Student: The target is the CRISPR-associated endoribonuclease Cas2 from Chloroflexota.

Target sequence: MNRVIVTYDITDDKARKKISDCCLDYGLDRHQFSVFSGLLKPIHLRALAKALEPLTETGQVLIIQIAADDWEKRIEIGARP

Starting nanobody: QVQLVESGGGLVQPGGSLRLSCAASGSDVSRNLMGWYRQAPGKQRELVAHIFTNGLTNYADSVKGRFTISRDNAKNTVYLQMNSLKPEDTAVYYCNELSRRGGRDPYGDGGAYDSWGQGTQVTVSS

Predicted structure:
């Protein structure tokens, strides 16, 4: 499993809601507005990307895979939600 | 323990139809992301269709308009109706469930448990 971050900038409200619901169904947790993160096996990462593809008409989705060591070095600034 | 049992596969001529069933036990198909994947010889297992917890569906481009995923919550079963079958649909079809691990913490080792059925063979022969 790899850590992934999903971030999106989508102006259509219905599409944005569908993206967030999709991320939740894949077991990702909301990091902040329009940002989700969690652990995914490669097969599910590919499936997630295909599921989000049709929801990008009014913007973009970025999915970043992060190595475990780099994730552990992350810096958190501000209060957690 | 989550168990997924697929059925309904078989040999069919091009243009034919099959309906696959995935009976789940130890989980609630309405609360988890349910999906069908397939794997042809020598290829990676690929997504065919998902049904999300809110009832919305998603399909691989290669099957759109021909396949329909559905869910019967009372029977705790997910279906894949396959119409207009083509030789390239020949594969082992697997039912998949993603269920969340414990609490919601984006900084932890959260994610989902994935559960798979044993698969059912679909062969489309000209």
């Amino acid at each position: 499993m790899n850590r992934v971050i999903v971030t999106y900038d989508i102006t259509d409200d219905k599409a944005r809601k569908k993206i967030s619901d999709c991320c939740l169904d894949y077991g990702l947790d909301r990091h902040q507005f329009s940002v989700f993160s969690g652990l995914l096996k490669p097969i599910h990462l590919r499936a997630l990307a295909k599921a989000l593809e049709p929801l990008t008409e009014t913007g973009q989705v970025l999915i970043i895979q992060i190595a475990a060591d780099d994730w552990e070095k992350r810096i958190e600034i501000g209060a957690r939600p | 323990q989550v168990q997924l049992v697929e059925s309904g596969g078989g040999l069919v001529q091009p243009g034919g139809s099959l309906r696959l069933s995935c009976a789940a036990s130890g989980s609630d198909v309405s609360r988890n992301l349910m999906g069908w994947y397939r794997q042809a010889p020598g290829k990676q297992r690929e997504l065919v269709a998902h049904i999300f917890t809110n009832g919305l569906t998603n399909y691989a481009d290669s099957v759109k308009g021909r396949f329909t995923i559905s869910r019967d919550n009372a029977k705790n079963t997910v279906y894949l109706q396959m119409n207009s079958l083509k030789p390239e649909d020949t594969a082992v079809y697997y039912c998949n469930e993603l269920s969340r691990r414990g609490g919601r913490d984006p900084y932890g080792d959260g994610g989902a448990y994935d559960s798979w059925g044993q698969g059912t063979q679909v062969t489309v022969s000209s």

Tutor: Every structure and outcome we discuss is computed, not measured.

Student: Numbering sequentially along each chain, binder D109 in CDR3 rests against target L39. Does D109E hurt binding?

Tutor: No, predicted binding is essentially unchanged. E109 only grazes target R3 and L39, so the extra length seems to add little. The parent sequence stays.

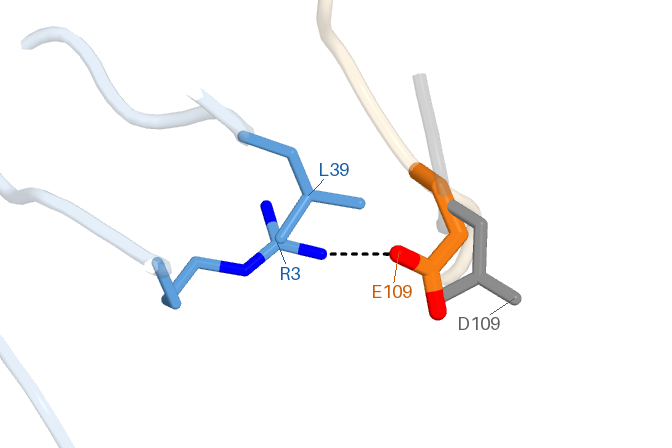
D109E beside target R3 and L39, with the old side chain gray, the new one orange and target residues blue. Dashes in these pictures mark polar contacts in a single prediction; only those that persist from model to model count as bonds in the text.

Student: Binder L33 in CDR1 contacts target D25 and Y26, and the backbone of D105 in CDR3 hydrogen-bonds to target D29. Is binding worse or better with L33S+D105E?

Tutor: Far worse in the prediction, with no reliable binding arrangement. Serine may be too small to cover target Y26, but this variant cannot separate the two substitutions.

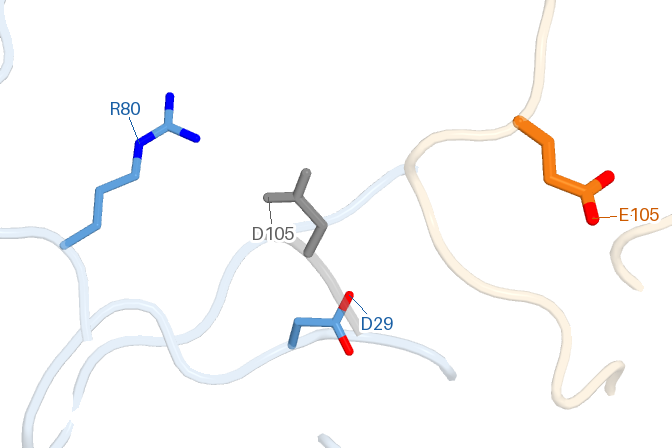
D105E overlaid on the parent pose, near target D29 and R80.

Student: Binder Y107 in CDR3 lies against target H31, R74, E76 and R80. If it changed along with L33, in L33Y+Y107F, would the complex be more or less stable?

Tutor: Much less stable, as modelled, and its geometry is uncertain. Tyrosine might crowd position 33, or position 107 might miss its hydroxyl among those polar neighbors.

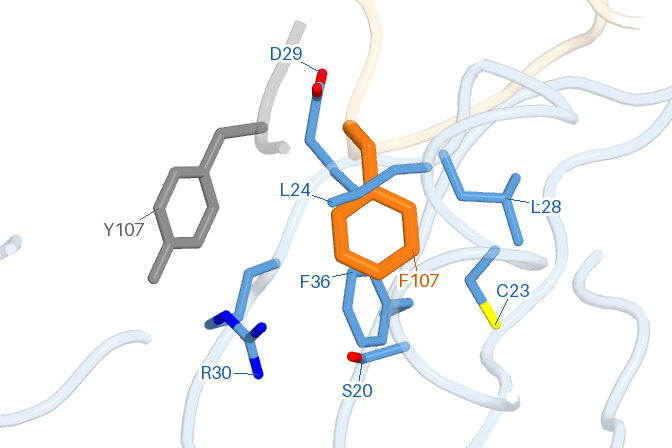
Y107F overlaid on the parent pose, with target residues including L28, D29, R30 and F36.

Student: Binder L56 in CDR2 touches target K18, while L98 in CDR3 touches target Y26 and H44. What is the expected effect of L56A+L98E?

Tutor: It is expected to diminish binding greatly, and no convincing complex emerges. Alanine removes nonpolar surface and glutamate may bury a charge, so either could be responsible.

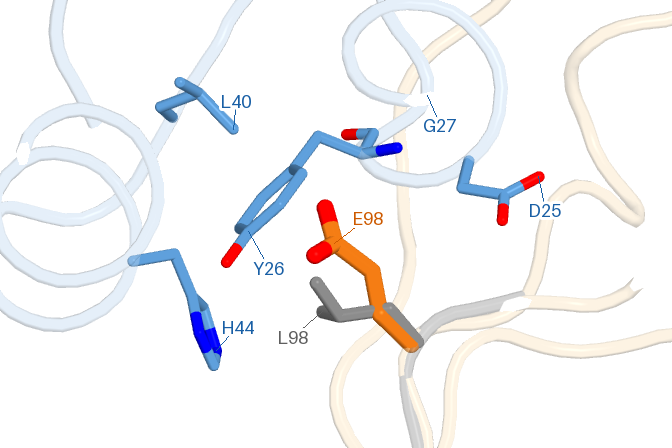
L98E overlaid on the parent pose, near target Y26, L40 and H44.

Student: My colleague thinks L56M, changing that same neighbor of target K18, binds more poorly than the parent sequence. Is that true?

Tutor: No, it is predicted to bind far more strongly. M56 keeps target K18 and reaches C22, while binder F52 gains target A51. The longer, flexible side chain probably fits this helical surface better. This becomes the parent sequence.

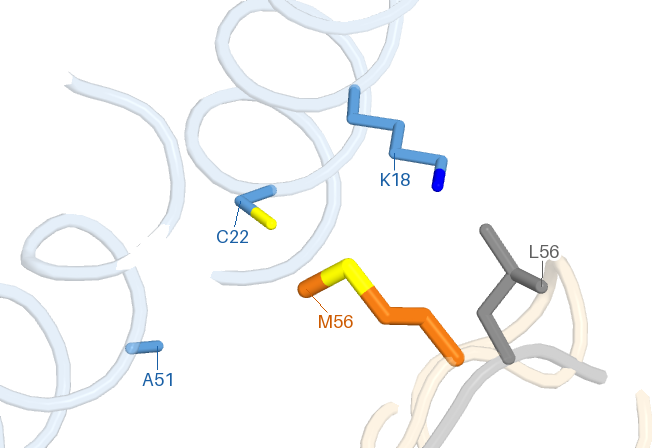
L56M with target K18, C22 and A51.

Student: Binder Y59 in CDR2 just brushes target K50. Does Y59D give better affinity?

Tutor: No, much poorer predicted affinity, with no dependable pose. So slight a contact doesn't explain that; perhaps the tyrosine supports the nanobody's own structure.

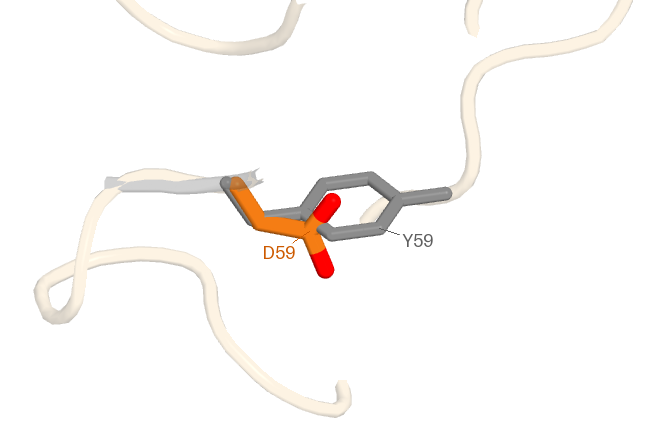
Y59D overlaid on the parent pose, with no target residue close enough to draw.

Student: Binder L98 sits against target Y26 and H44, and D109 now only skims target L39. Does L98R+D109E hurt binding?

Tutor: Yes, predicted binding suffers badly, and the nanobody has no clear placement. D109E was neutral in the earlier parent sequence, so suspicion falls on L98R. Both failed variants at 98 put a charge there, though neither isolates it.

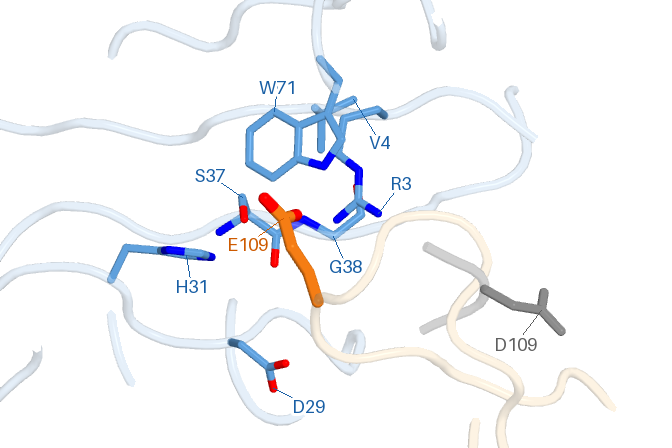
D109E overlaid on the parent pose, with target residues including R3, H31 and S37.

Student: Binder F52 in CDR2 covers target C22, D25, Y26 and A51. D114 in CDR3 forms a salt bridge with target K41 and a hydrogen bond with H44. Is binding worse or better with F52L+D114Q?

Tutor: Far worse, by prediction, with no trustworthy pose. The variant gives up both an aromatic ring and a charge pair, and either loss could matter.

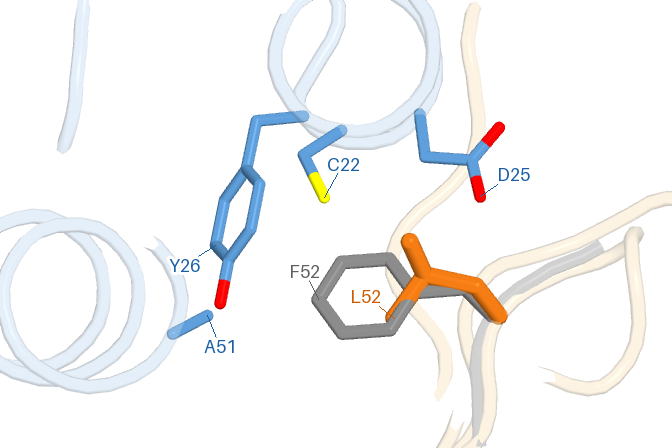
F52L overlaid on the parent pose, near target C22, D25, Y26 and A51.

Student: Binder R104 in CDR3 lightly touches target D29. With R104K, would the complex be more or less stable?

Tutor: About equally stable in the model. K104 makes no lasting target contact, suggesting that the arginine contributes little. The parent sequence stays.

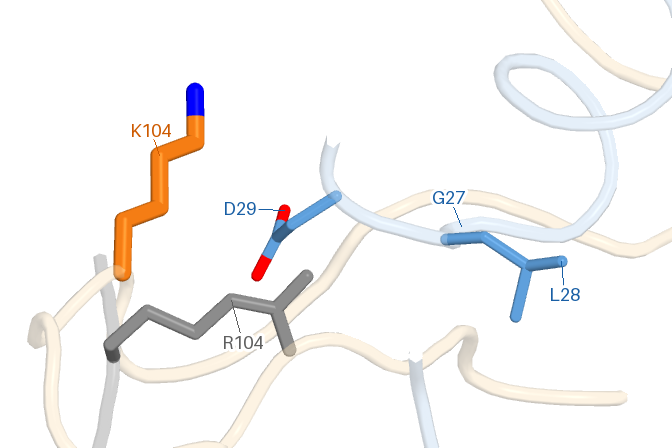
R104K near target G27, L28 and D29.

Student: What is the expected effect of D109S, at the binder position that skims target L39?

Tutor: Essentially none is expected, so it is not kept. S109 grazes target R3 and L39. Since aspartate, glutamate and serine perform alike, the charge appears dispensable.

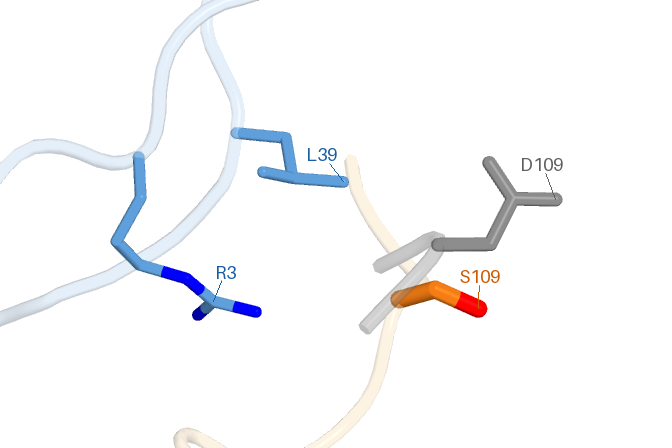
D109S with target R3 and L39.

Student: Binder G108 in CDR3 hydrogen-bonds to target R3 through its backbone. Is my colleague right that G108K binds more poorly?

Tutor: No, predicted binding is comparable. K108 loses that bond and hardly meets target R3, so the bond seems unnecessary. The parent sequence keeps glycine.

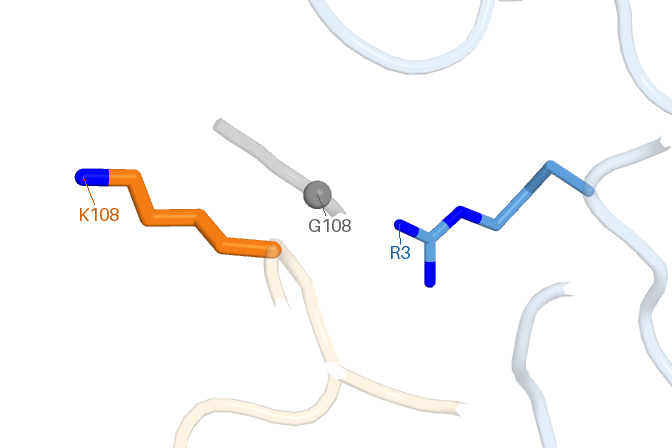
G108K beside target R3.

Student: Back to binder F52, over target C22, D25, Y26 and A51. Does F52I give better affinity?

Tutor: No, far poorer computed affinity, without a credible pose. This time position 52 changes alone. Isoleucine is also hydrophobic, so the ring's size and flat shape probably matter.

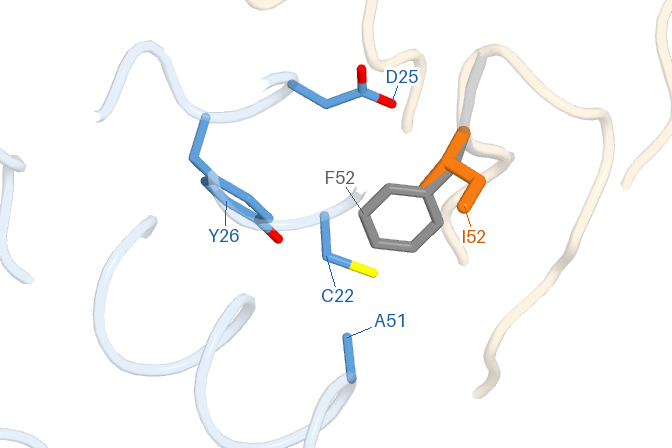
F52I overlaid on the parent pose, near target C22, D25, Y26 and A51.

Student: Binder R100 in CDR3 touches target G27, hydrogen-bonds to the backbone of L24 and L28, and forms a salt bridge with D29. Does R100K hurt binding?

Tutor: No, predicted binding hardly changes. K100 instead lies against target L24 and D25, pairing with D25's charge. The new salt bridge may offset the lost contacts. The parent sequence keeps arginine.

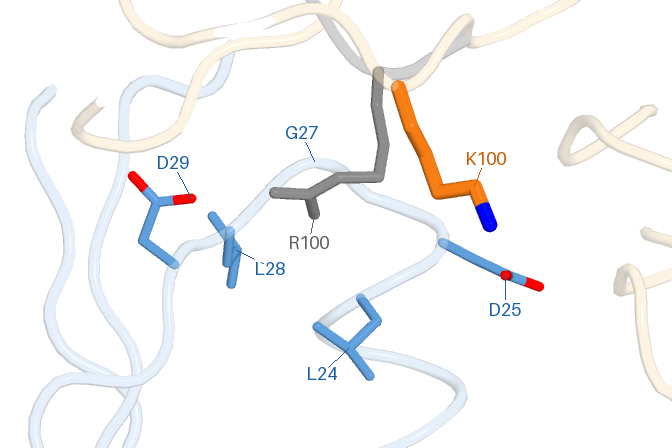
R100K among target L24, D25, G27, L28 and D29.

Student: Binder N54 in CDR2 just reaches target D21. Is binding worse or better with N54F?

Tutor: Better, the prediction says. F54 settles against target K18, D21, C22 and D25. Even charged residues have nonpolar stretches, and the ring likely covers these along with the cysteine. N54F joins L56M in the parent sequence.

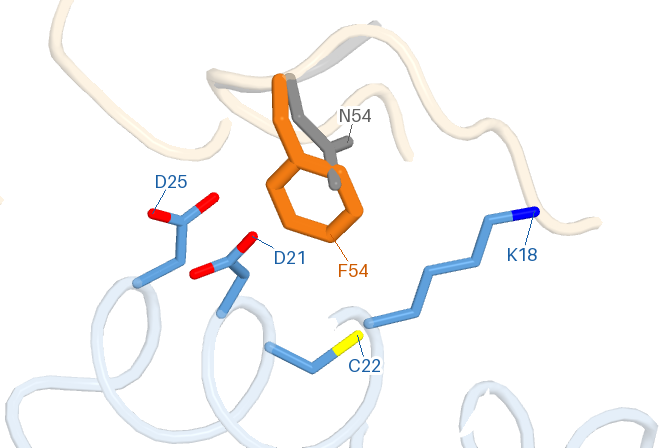
N54F with target K18, D21, C22 and D25.

Student: Binder N58 in CDR2 contacts target A51, and L98 contacts target Y26 and H44. With N58G+L98Y, would the complex be more or less stable?

Tutor: More stable, as computed. G58 has no persistent target contact, but binder M56 now reaches target A51. Y98 keeps target Y26 and H44 and adds L40. Glycine may make room while the uncharged ring fills more space, though neither can be credited alone. Both enter the parent sequence.

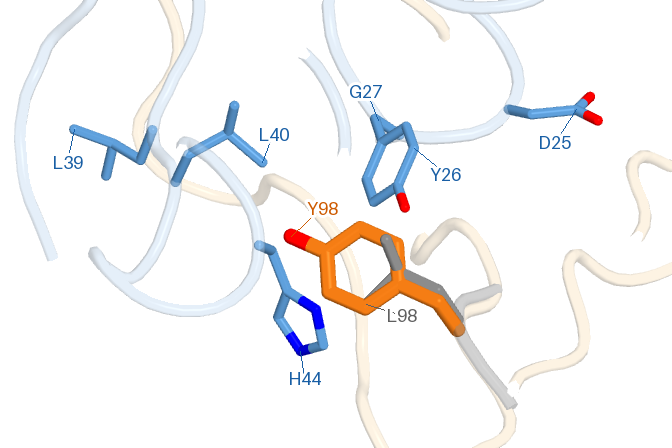
L98Y with target residues including Y26, L40 and H44.

Student: Binder F52 still covers its four target residues, and G108 still bonds to target R3. What is the expected effect of F52M+G108F?

Tutor: It is expected to diminish binding. M52 keeps target C22, D25 and Y26 but loses A51, F108 makes no stable contact, and binder Y107 loses target W71. Removing the ring at 52 is a plausible cause, but G108F may contribute.

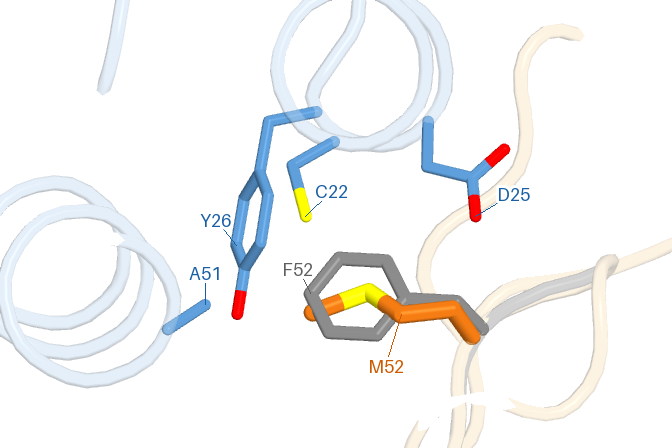
F52M with target C22, D25, Y26 and A51.

Student: My colleague expects poorer binding from D105E alone, where the binder backbone bonds to target D29. Is that so?

Tutor: No, modelled binding is comparable, and the parent sequence stays. E105 loses steady contact, while binder R104 gains a salt bridge with target D21, perhaps compensating. This points to L33S in the earlier L33S+D105E failure, although the parent sequence has since changed.

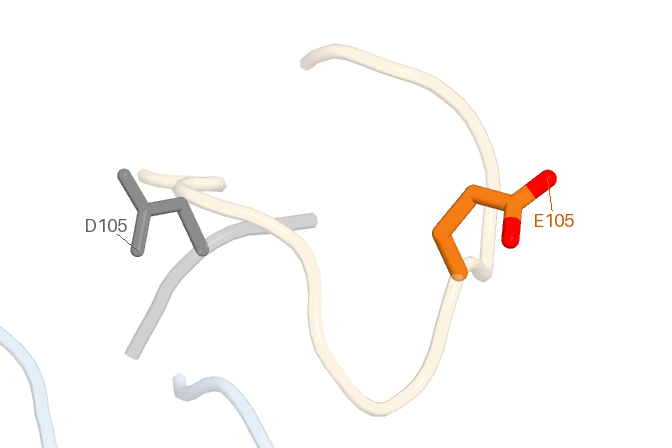
D105E with the old binder overlaid on the new pose, and no target residue close enough to draw.

Student: Does F52V, replacing the binder's ring over target C22, D25, Y26 and A51, give better affinity?

Tutor: No, much poorer predicted affinity. V52 scarcely reaches target C22 and D25. Binder H50 also loses target Y26, and M56 loses target K18 and C22, suggesting that the ring helps seat its neighbors.

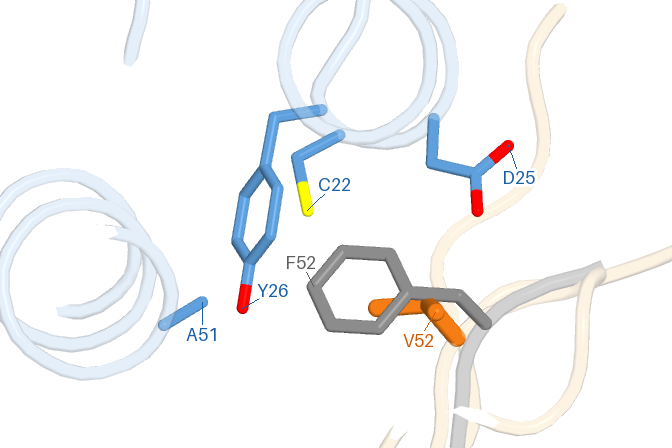
F52V with target C22, D25, Y26 and A51.

Student: Which design is best overall?

Tutor: The one carrying N54F+L56M+N58G+L98Y. It is predicted to bind far better than the start, with a confidently modelled interface.

Final sequence: QVQLVESGGGLVQPGGSLRLSCAASGSDVSRNLMGWYRQAPGKQRELVAHIFTFGMTGYADSVKGRFTISRDNAKNTVYLQMNSLKPEDTAVYYCNEYSRRGGRDPYGDGGAYDSWGQGTQVTVSS

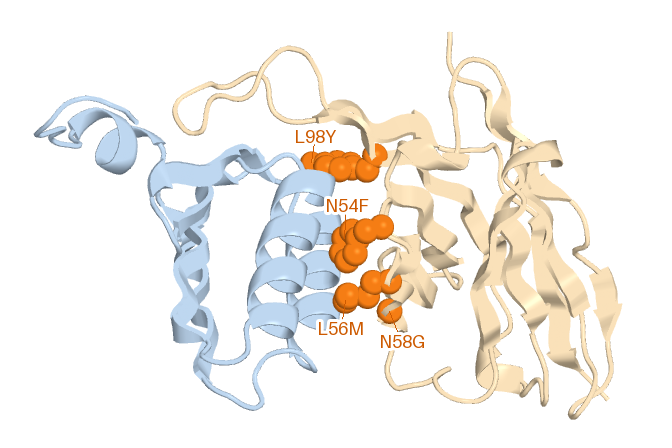
The final complex, with the target pale blue, the binder pale orange and side chains that differ from the start as orange spheres.

Student: What does this target want from a binder?

Tutor: The predictions favor large nonpolar side chains over the target's helical surface around K18, C22, D25, Y26 and A51. That means phenylalanine at binder 52 and 54, methionine at 56, and probably leucine at 33. They also favor tyrosine at 98, against target Y26, L40 and H44, together with glycine at 58.

Around that core, binder H50 and T53 hydrogen-bond to target Y26 and D25, and framework Y37, R45 and W116 meet target I43, though none is varied here. Binder Y107 and D114 are worth keeping, with the caveat that they change only in pairs. Position 100 accepts either arginine or lysine near the target's aspartates, and 104, 105, 108 and 109 tolerate the single substitutions tried without gaining from them.

The predictions argue against aliphatic replacements at 52 and aspartate at 59 and, less certainly, against a charge at 98 or serine or tyrosine at 33.